The target was an anti-sigma B factor antagonist from Acidobacteriaceae, possibly represented by a single domain. Its site was a largely helical surface, against which an 85-residue minibinder laid two helices. All structures and effects on binding described here were computed rather than measured, and are at best plausible estimates.

Target sequence: MPETAAASPMLTTETKHYRNDVVLVICHGRLVAGSEGILYTTVHGFIPTKKRIILDLADLQHTDSLGLGTLTRLYVSAKSAGCSLELMHLSKQIRHLLGLTNLFNVFTIIAESGVKFI

Starting binder sequence: SLARLKRYVEREADQFARKQRGLFAEIDYYARKISEAIAEGGRRGRRKYRKHMRELRKYSRKFHKVLKKLMRFASEMARRRRELQ

Initially, binder helix 1 placed F24 against target S65, L66 and G69, and D14 in a salt bridge with target R73. Helix 2 ran from target L100–L103 across Y75 and V76 to S80. Each variant carried substitutions in the best design so far and was compared with it; only predicted improvements were carried forward.

Against the starting design, the R21T variant lost on predicted affinity. Binder R21, in helix 1, had no stable partner, whereas threonine rested against target S65 and L66. However, binder D28 lost its hydrogen bonds and packing with target S65, which may have outweighed the new contacts.

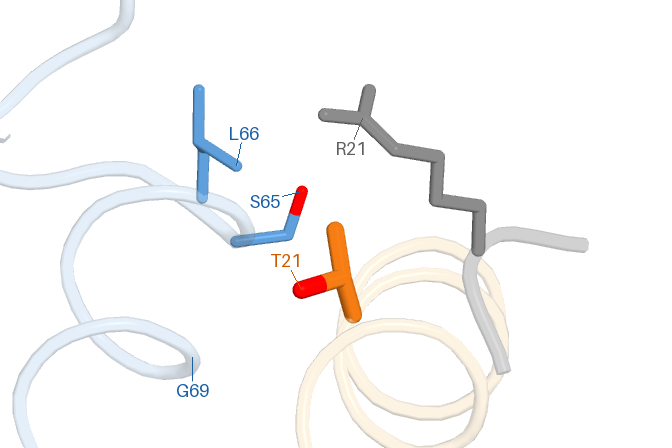
R21T near target S65, L66 and G69, with the old binder laid onto the new pose, the old side chain gray, the new one orange and target residues blue. Throughout, dashed lines are the polar contacts of just the one model drawn; the text follows the consensus of the predictions, so the two can differ.

Between the starting design and the E10K variant, neither was predicted to be the better binder. The helix 1 glutamate had only grazed target Y40 and H44; lysine lay against both, and binder K6 gained a hydrogen bond to the target H44 backbone. These added contacts brought no evident advantage.

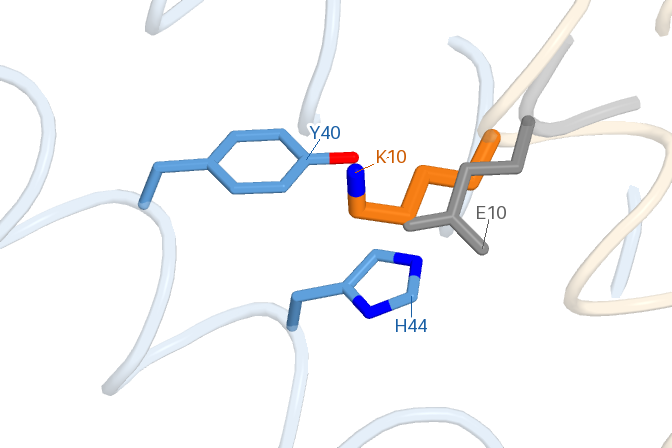
E10K beside target Y40 and H44.

The D28L variant was modelled as a weaker binder than the starting design. Although close to the like-charged target D64, binder D28 had hydrogen-bonded to the side chain and backbone of target S65. Leucine could not do so and merely brushed target L97 and L100. Binder S60 and H64 also lost hydrogen bonds, so the polar losses probably exceeded any relief of repulsion.

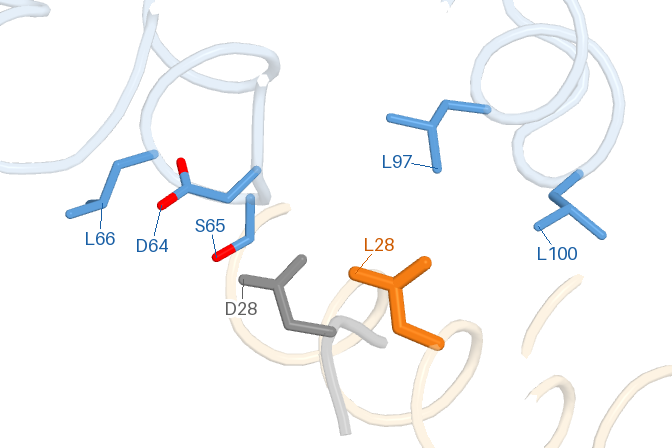
D28L with target D64, S65, L66, L97 and L100.

The H64N+L70M variant was assessed as probably a better binder in the prediction. In helix 2, H64 had hydrogen-bonded to the backbone of target T101 and N102, whereas asparagine bonded to N102 alone. Binder L70 had contacted target V76; the longer, flexible methionine also reached T72, Y75 and V106, plausibly covering this largely nonpolar patch better. The pose shifted, and binder D28 released target S65. Both substitutions were carried forward, their separate contributions unresolved.

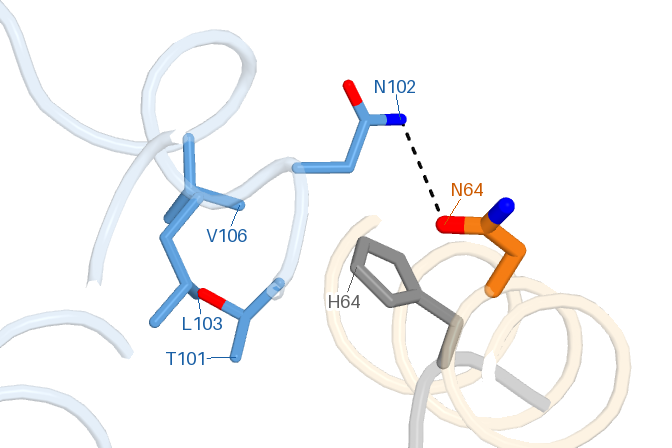
H64N with target T101, N102, L103 and V106.

For the A17S variant, predicted binding persisted essentially unchanged. Serine kept the helix 1 alanine's contacts with target G69 and R73 and added a hydrogen bond to the G69 backbone. That bond may only have repaid the cost of taking the hydroxyl out of water.

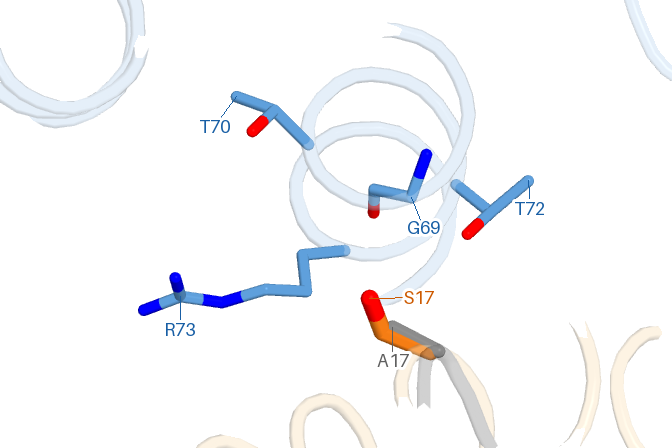
A17S with target G69, T70, T72 and R73.

According to the model, R21T, now made on the H64N+L70M background, likely enhanced binding. Arginine and threonine both contacted target S65 and L66, while binder D14 and Q20 gained packing against target R73 and T72, respectively. The binder D28 contacts forfeited in the earlier R21T variant were already absent, which may explain the reversed outcome. R21T was retained.

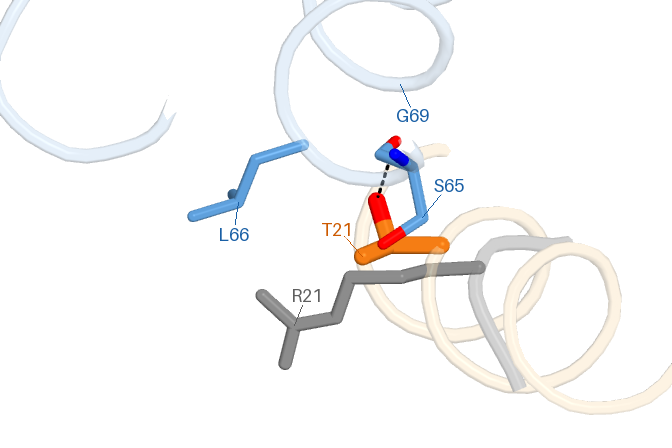
R21T with target S65, L66 and G69.

Against the best design so far, the N64L variant lost on computed affinity. Binder N64 only skimmed target T101 and N102 in this comparison, and leucine sat more closely against N102. A nonpolar side chain was presumably a poor partner for that amide.

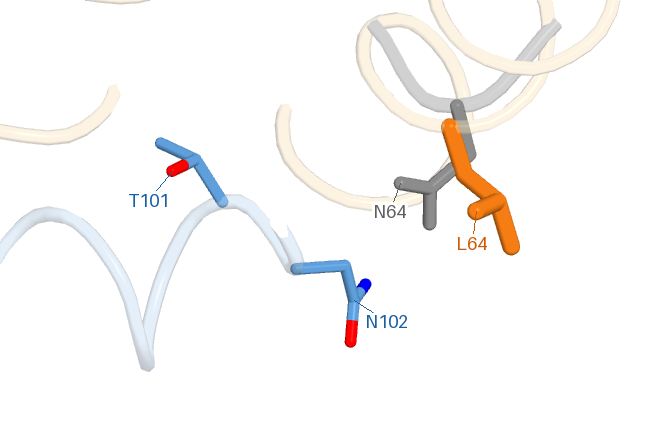
N64L beside target T101 and N102.

Of the best design so far and the M71Y variant, the better predicted binder was the former. The helix 2 methionine had contacted target V106, whereas tyrosine lay against target K79, and binder Q20 lost its hydrogen bond and packing with target T72. The rigid ring may have fitted poorly where methionine had been.

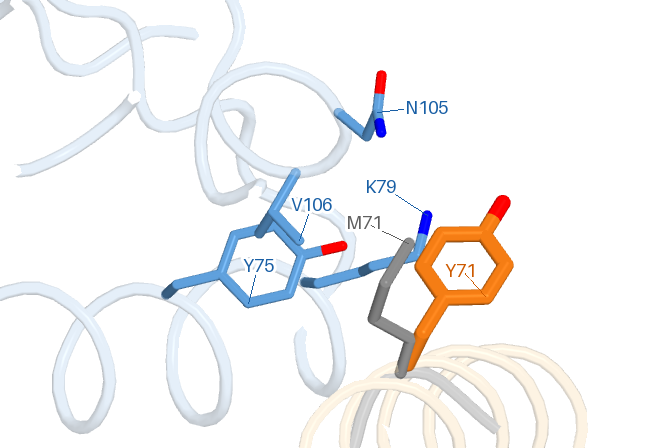
M71Y with target Y75, K79, N105 and V106.

As a variant of the best design so far, N64Y was expected to bind more weakly. Like leucine, tyrosine replaced the asparagine's glancing contacts with packing against target N102. Together, these results suggested that a small polar side chain suited binder position 64 better than added bulk.

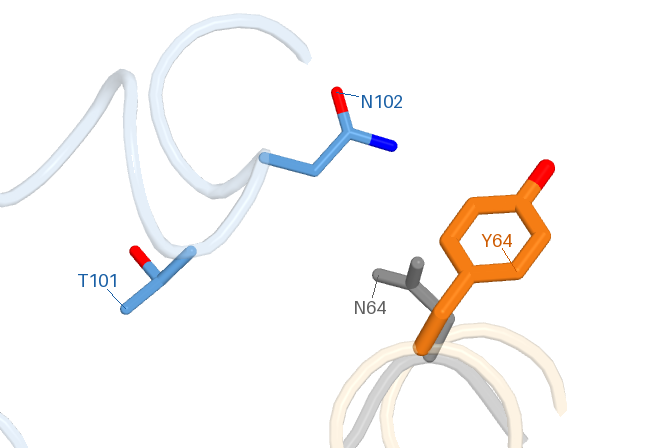
N64Y beside target T101 and N102.

The prediction marked S60R as probably a better binder. The helix 2 serine had scarcely reached target L100, whereas arginine hydrogen-bonded to its backbone. Length and a terminal donor group probably gave access to a carbonyl that serine could not engage in this pose. S60R was carried forward.

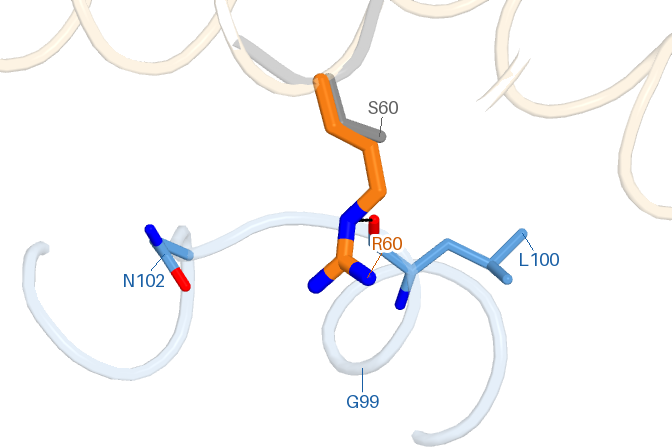
S60R with target G99, L100 and N102.

With R4A, modelled binding stayed about the same. Neither arginine nor alanine made a lasting target contact from this position near the start of helix 1, consistent with its lying outside the interface.

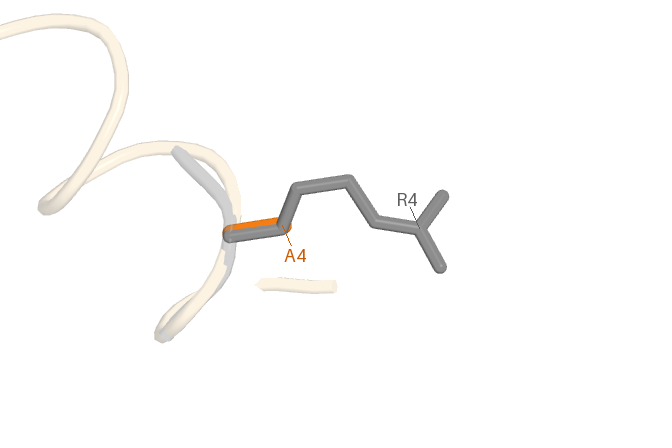
R4A, with no target residue close enough to be drawn.

The model indicated that F63T likely enhanced binding. In helix 2, F63 had rested against target T101 and L103, while threonine made only marginal contact with T101. Binder F24, however, gained target G69, T72 and L103 while leaving L97. Removing one ring may have let another settle more fully onto the target. F63T was retained.

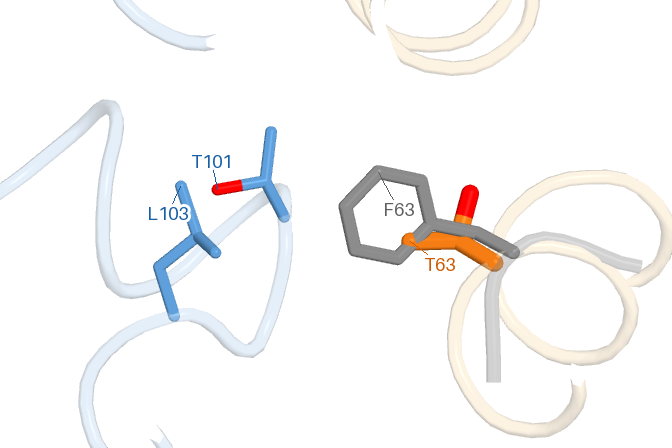
F63T beside target T101 and L103.

Against the best design so far, M71A+F73I lost on predicted affinity. Binder M71 had contacted target Y75 and V106, but alanine only grazed Y75. Isoleucine gave up the contact of binder F73 with target V76, and binder M70 lost target V106. Thinner hydrophobic coverage by helix 2 was a plausible cause, though neither substitution was isolated.

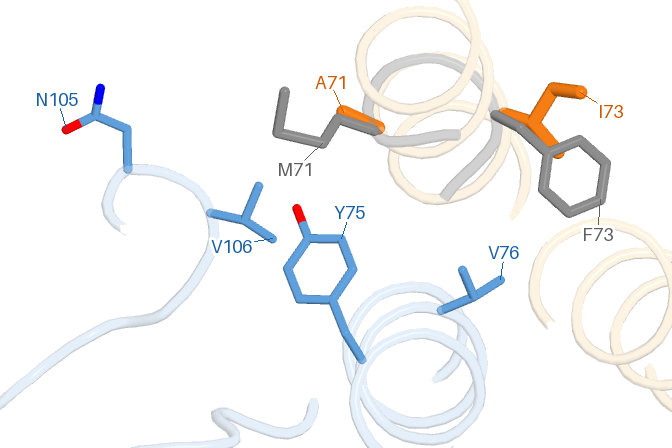
M71A+F73I with target Y75, V76, N105 and V106.

Neither the best design so far nor the Q20T+F24Y variant emerged as the better predicted binder. Threonine contacted target T72 more closely than glutamine had, and tyrosine kept most of the phenylalanine's contacts while hydrogen-bonding to that same residue. Lost contacts between binder N64 and target N102, and between binder A74 and target V76, may have offset these gains.

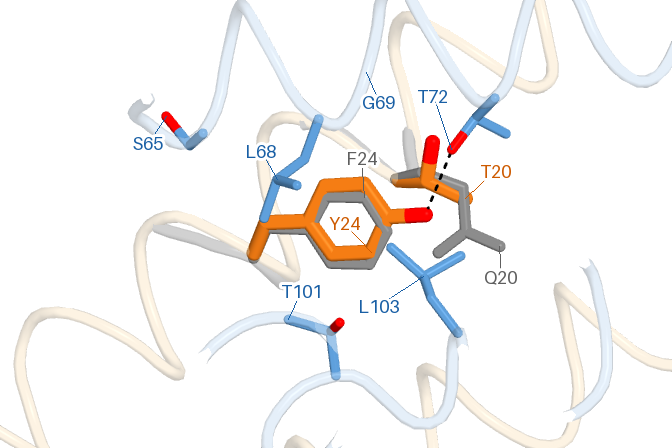
Q20T+F24Y with target S65, L68, G69, T72, T101 and L103.

The M71Q variant was computed to be about as effective a binder as the best design so far. Glutamine preserved the contacts with target Y75 and V106 and added a hydrogen bond to the target N105 backbone. Its similar length and flexibility probably let it stand in for methionine.

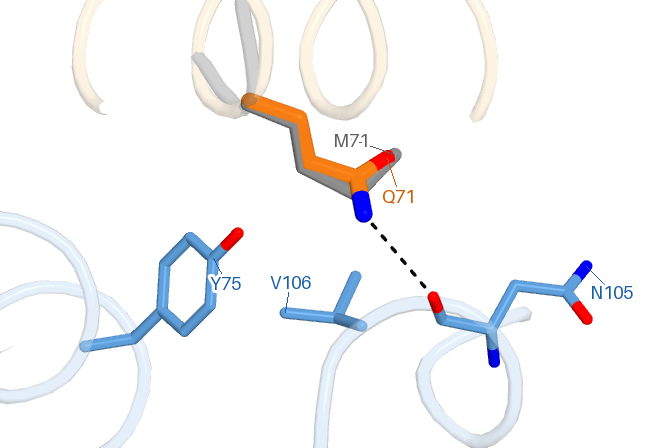
M71Q with target Y75, N105 and V106.

M70I was predicted to be a probably neutral change. Binder M70 had spanned target T72, Y75, V76 and V106, whereas isoleucine retained only Y75. Binder A78 gained a backbone hydrogen bond with target S80, but the contacts did not clearly explain why the reduced packing was tolerated.

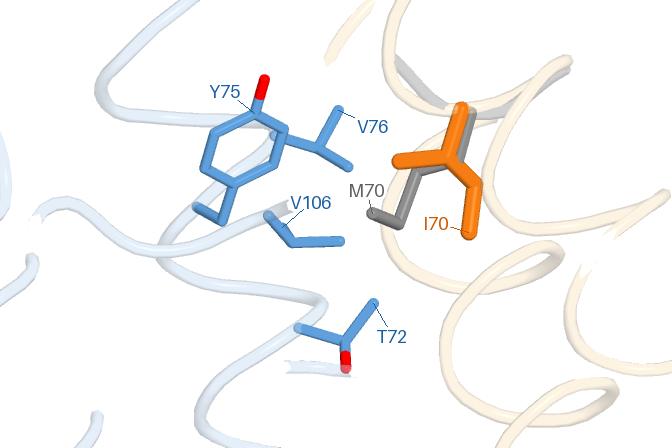
M70I with target T72, Y75, V76 and V106.

For the M71I variant, binding was expected to remain largely unchanged. Isoleucine kept the contact with target Y75, although binder positions 70 and 71 both lost target V106. Because the tolerated residues at position 71 all rested against target Y75, that contact may have mattered more.

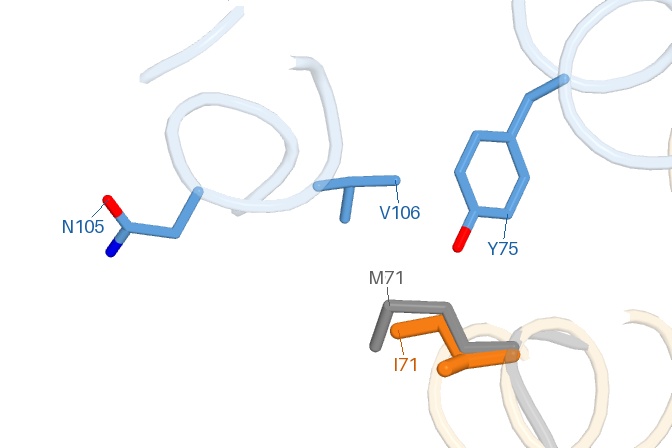
M71I with target Y75, N105 and V106.

According to the model, A13Y+I27V likely diminished binding, and by a large margin. In helix 1, A13 had contacted target V76; tyrosine added a hydrogen bond to its backbone and reached S77 and S80. Valine kept the isoleucine's contact with target L100 but lost T101. Binder V9, F24 and L67 also lost target S80, T72 and N102, respectively. The large ring may have disturbed a close fit, but its effect could not be separated from that of I27V.

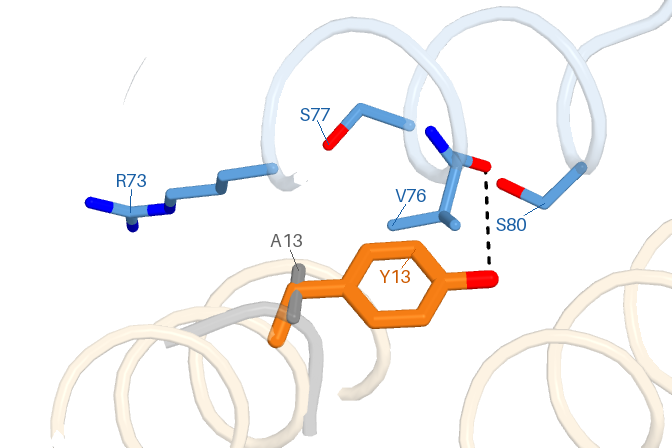
A13Y with target R73, V76, S77 and S80.

Against the best design so far, the K6T variant tied on predicted affinity. Neither side chain engaged the target consistently from this early turn of helix 1, so there was apparently little to gain or lose.

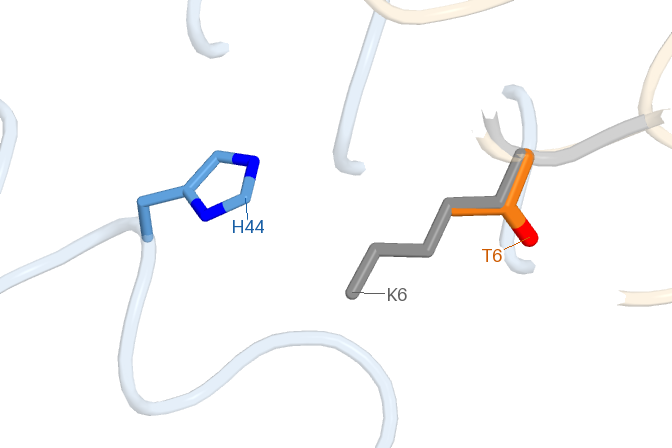
K6T near target H44.

The best design overall carried R21T+S60R+F63T+H64N+L70M. It was predicted to bind far better than the starting design, with a confidently modelled interface.

Final binder sequence: SLARLKRYVEREADQFARKQTGLFAEIDYYARKISEAIAEGGRRGRRKYRKHMRELRKYRRKTNKVLKKMMRFASEMARRRRELQ

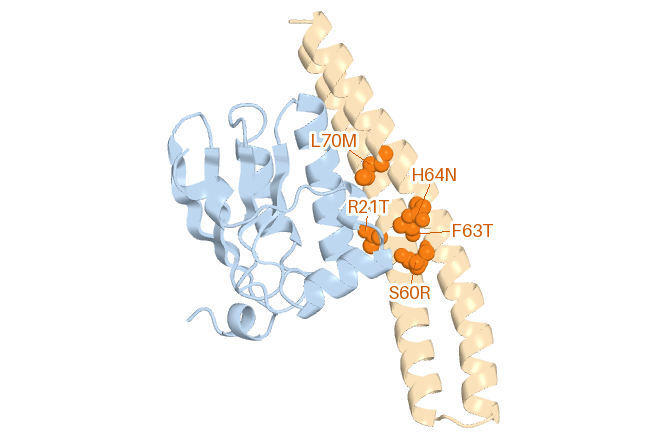
The final complex, with the target pale blue, the binder pale orange and side chains that differ from the start as orange spheres.

On binder helix 1, the predictions favored an aromatic residue at position 24, spanning target S65, L68, G69, T72, T101 and L103, with threonine rather than a second ring at binder position 63 on the other helix. Threonine at binder position 21 suited target S65 and L66, but only after the pose had shifted. The best design also kept the small binder residues A13 and A17 against target V76 and R73, binder I27 against target L100 and T101, and the salt bridge from binder D14 to target R73.

On helix 2, the predictions favored a long hydrogen-bond donor at position 60, reaching the backbone of target G99 and L100, and a small amide at position 64, facing target N102. Binder L67, M70, M71 and F73 covered the hydrophobic surface formed by target Y75, V76, L103 and V106, with isoleucine tolerated at binder position 70 or 71 and glutamine at 71. They disfavored leucine or tyrosine at binder position 64, tyrosine at 71, leucine at 28 in the starting pose, the paired truncation M71A+F73I and, most strongly, A13Y+I27V.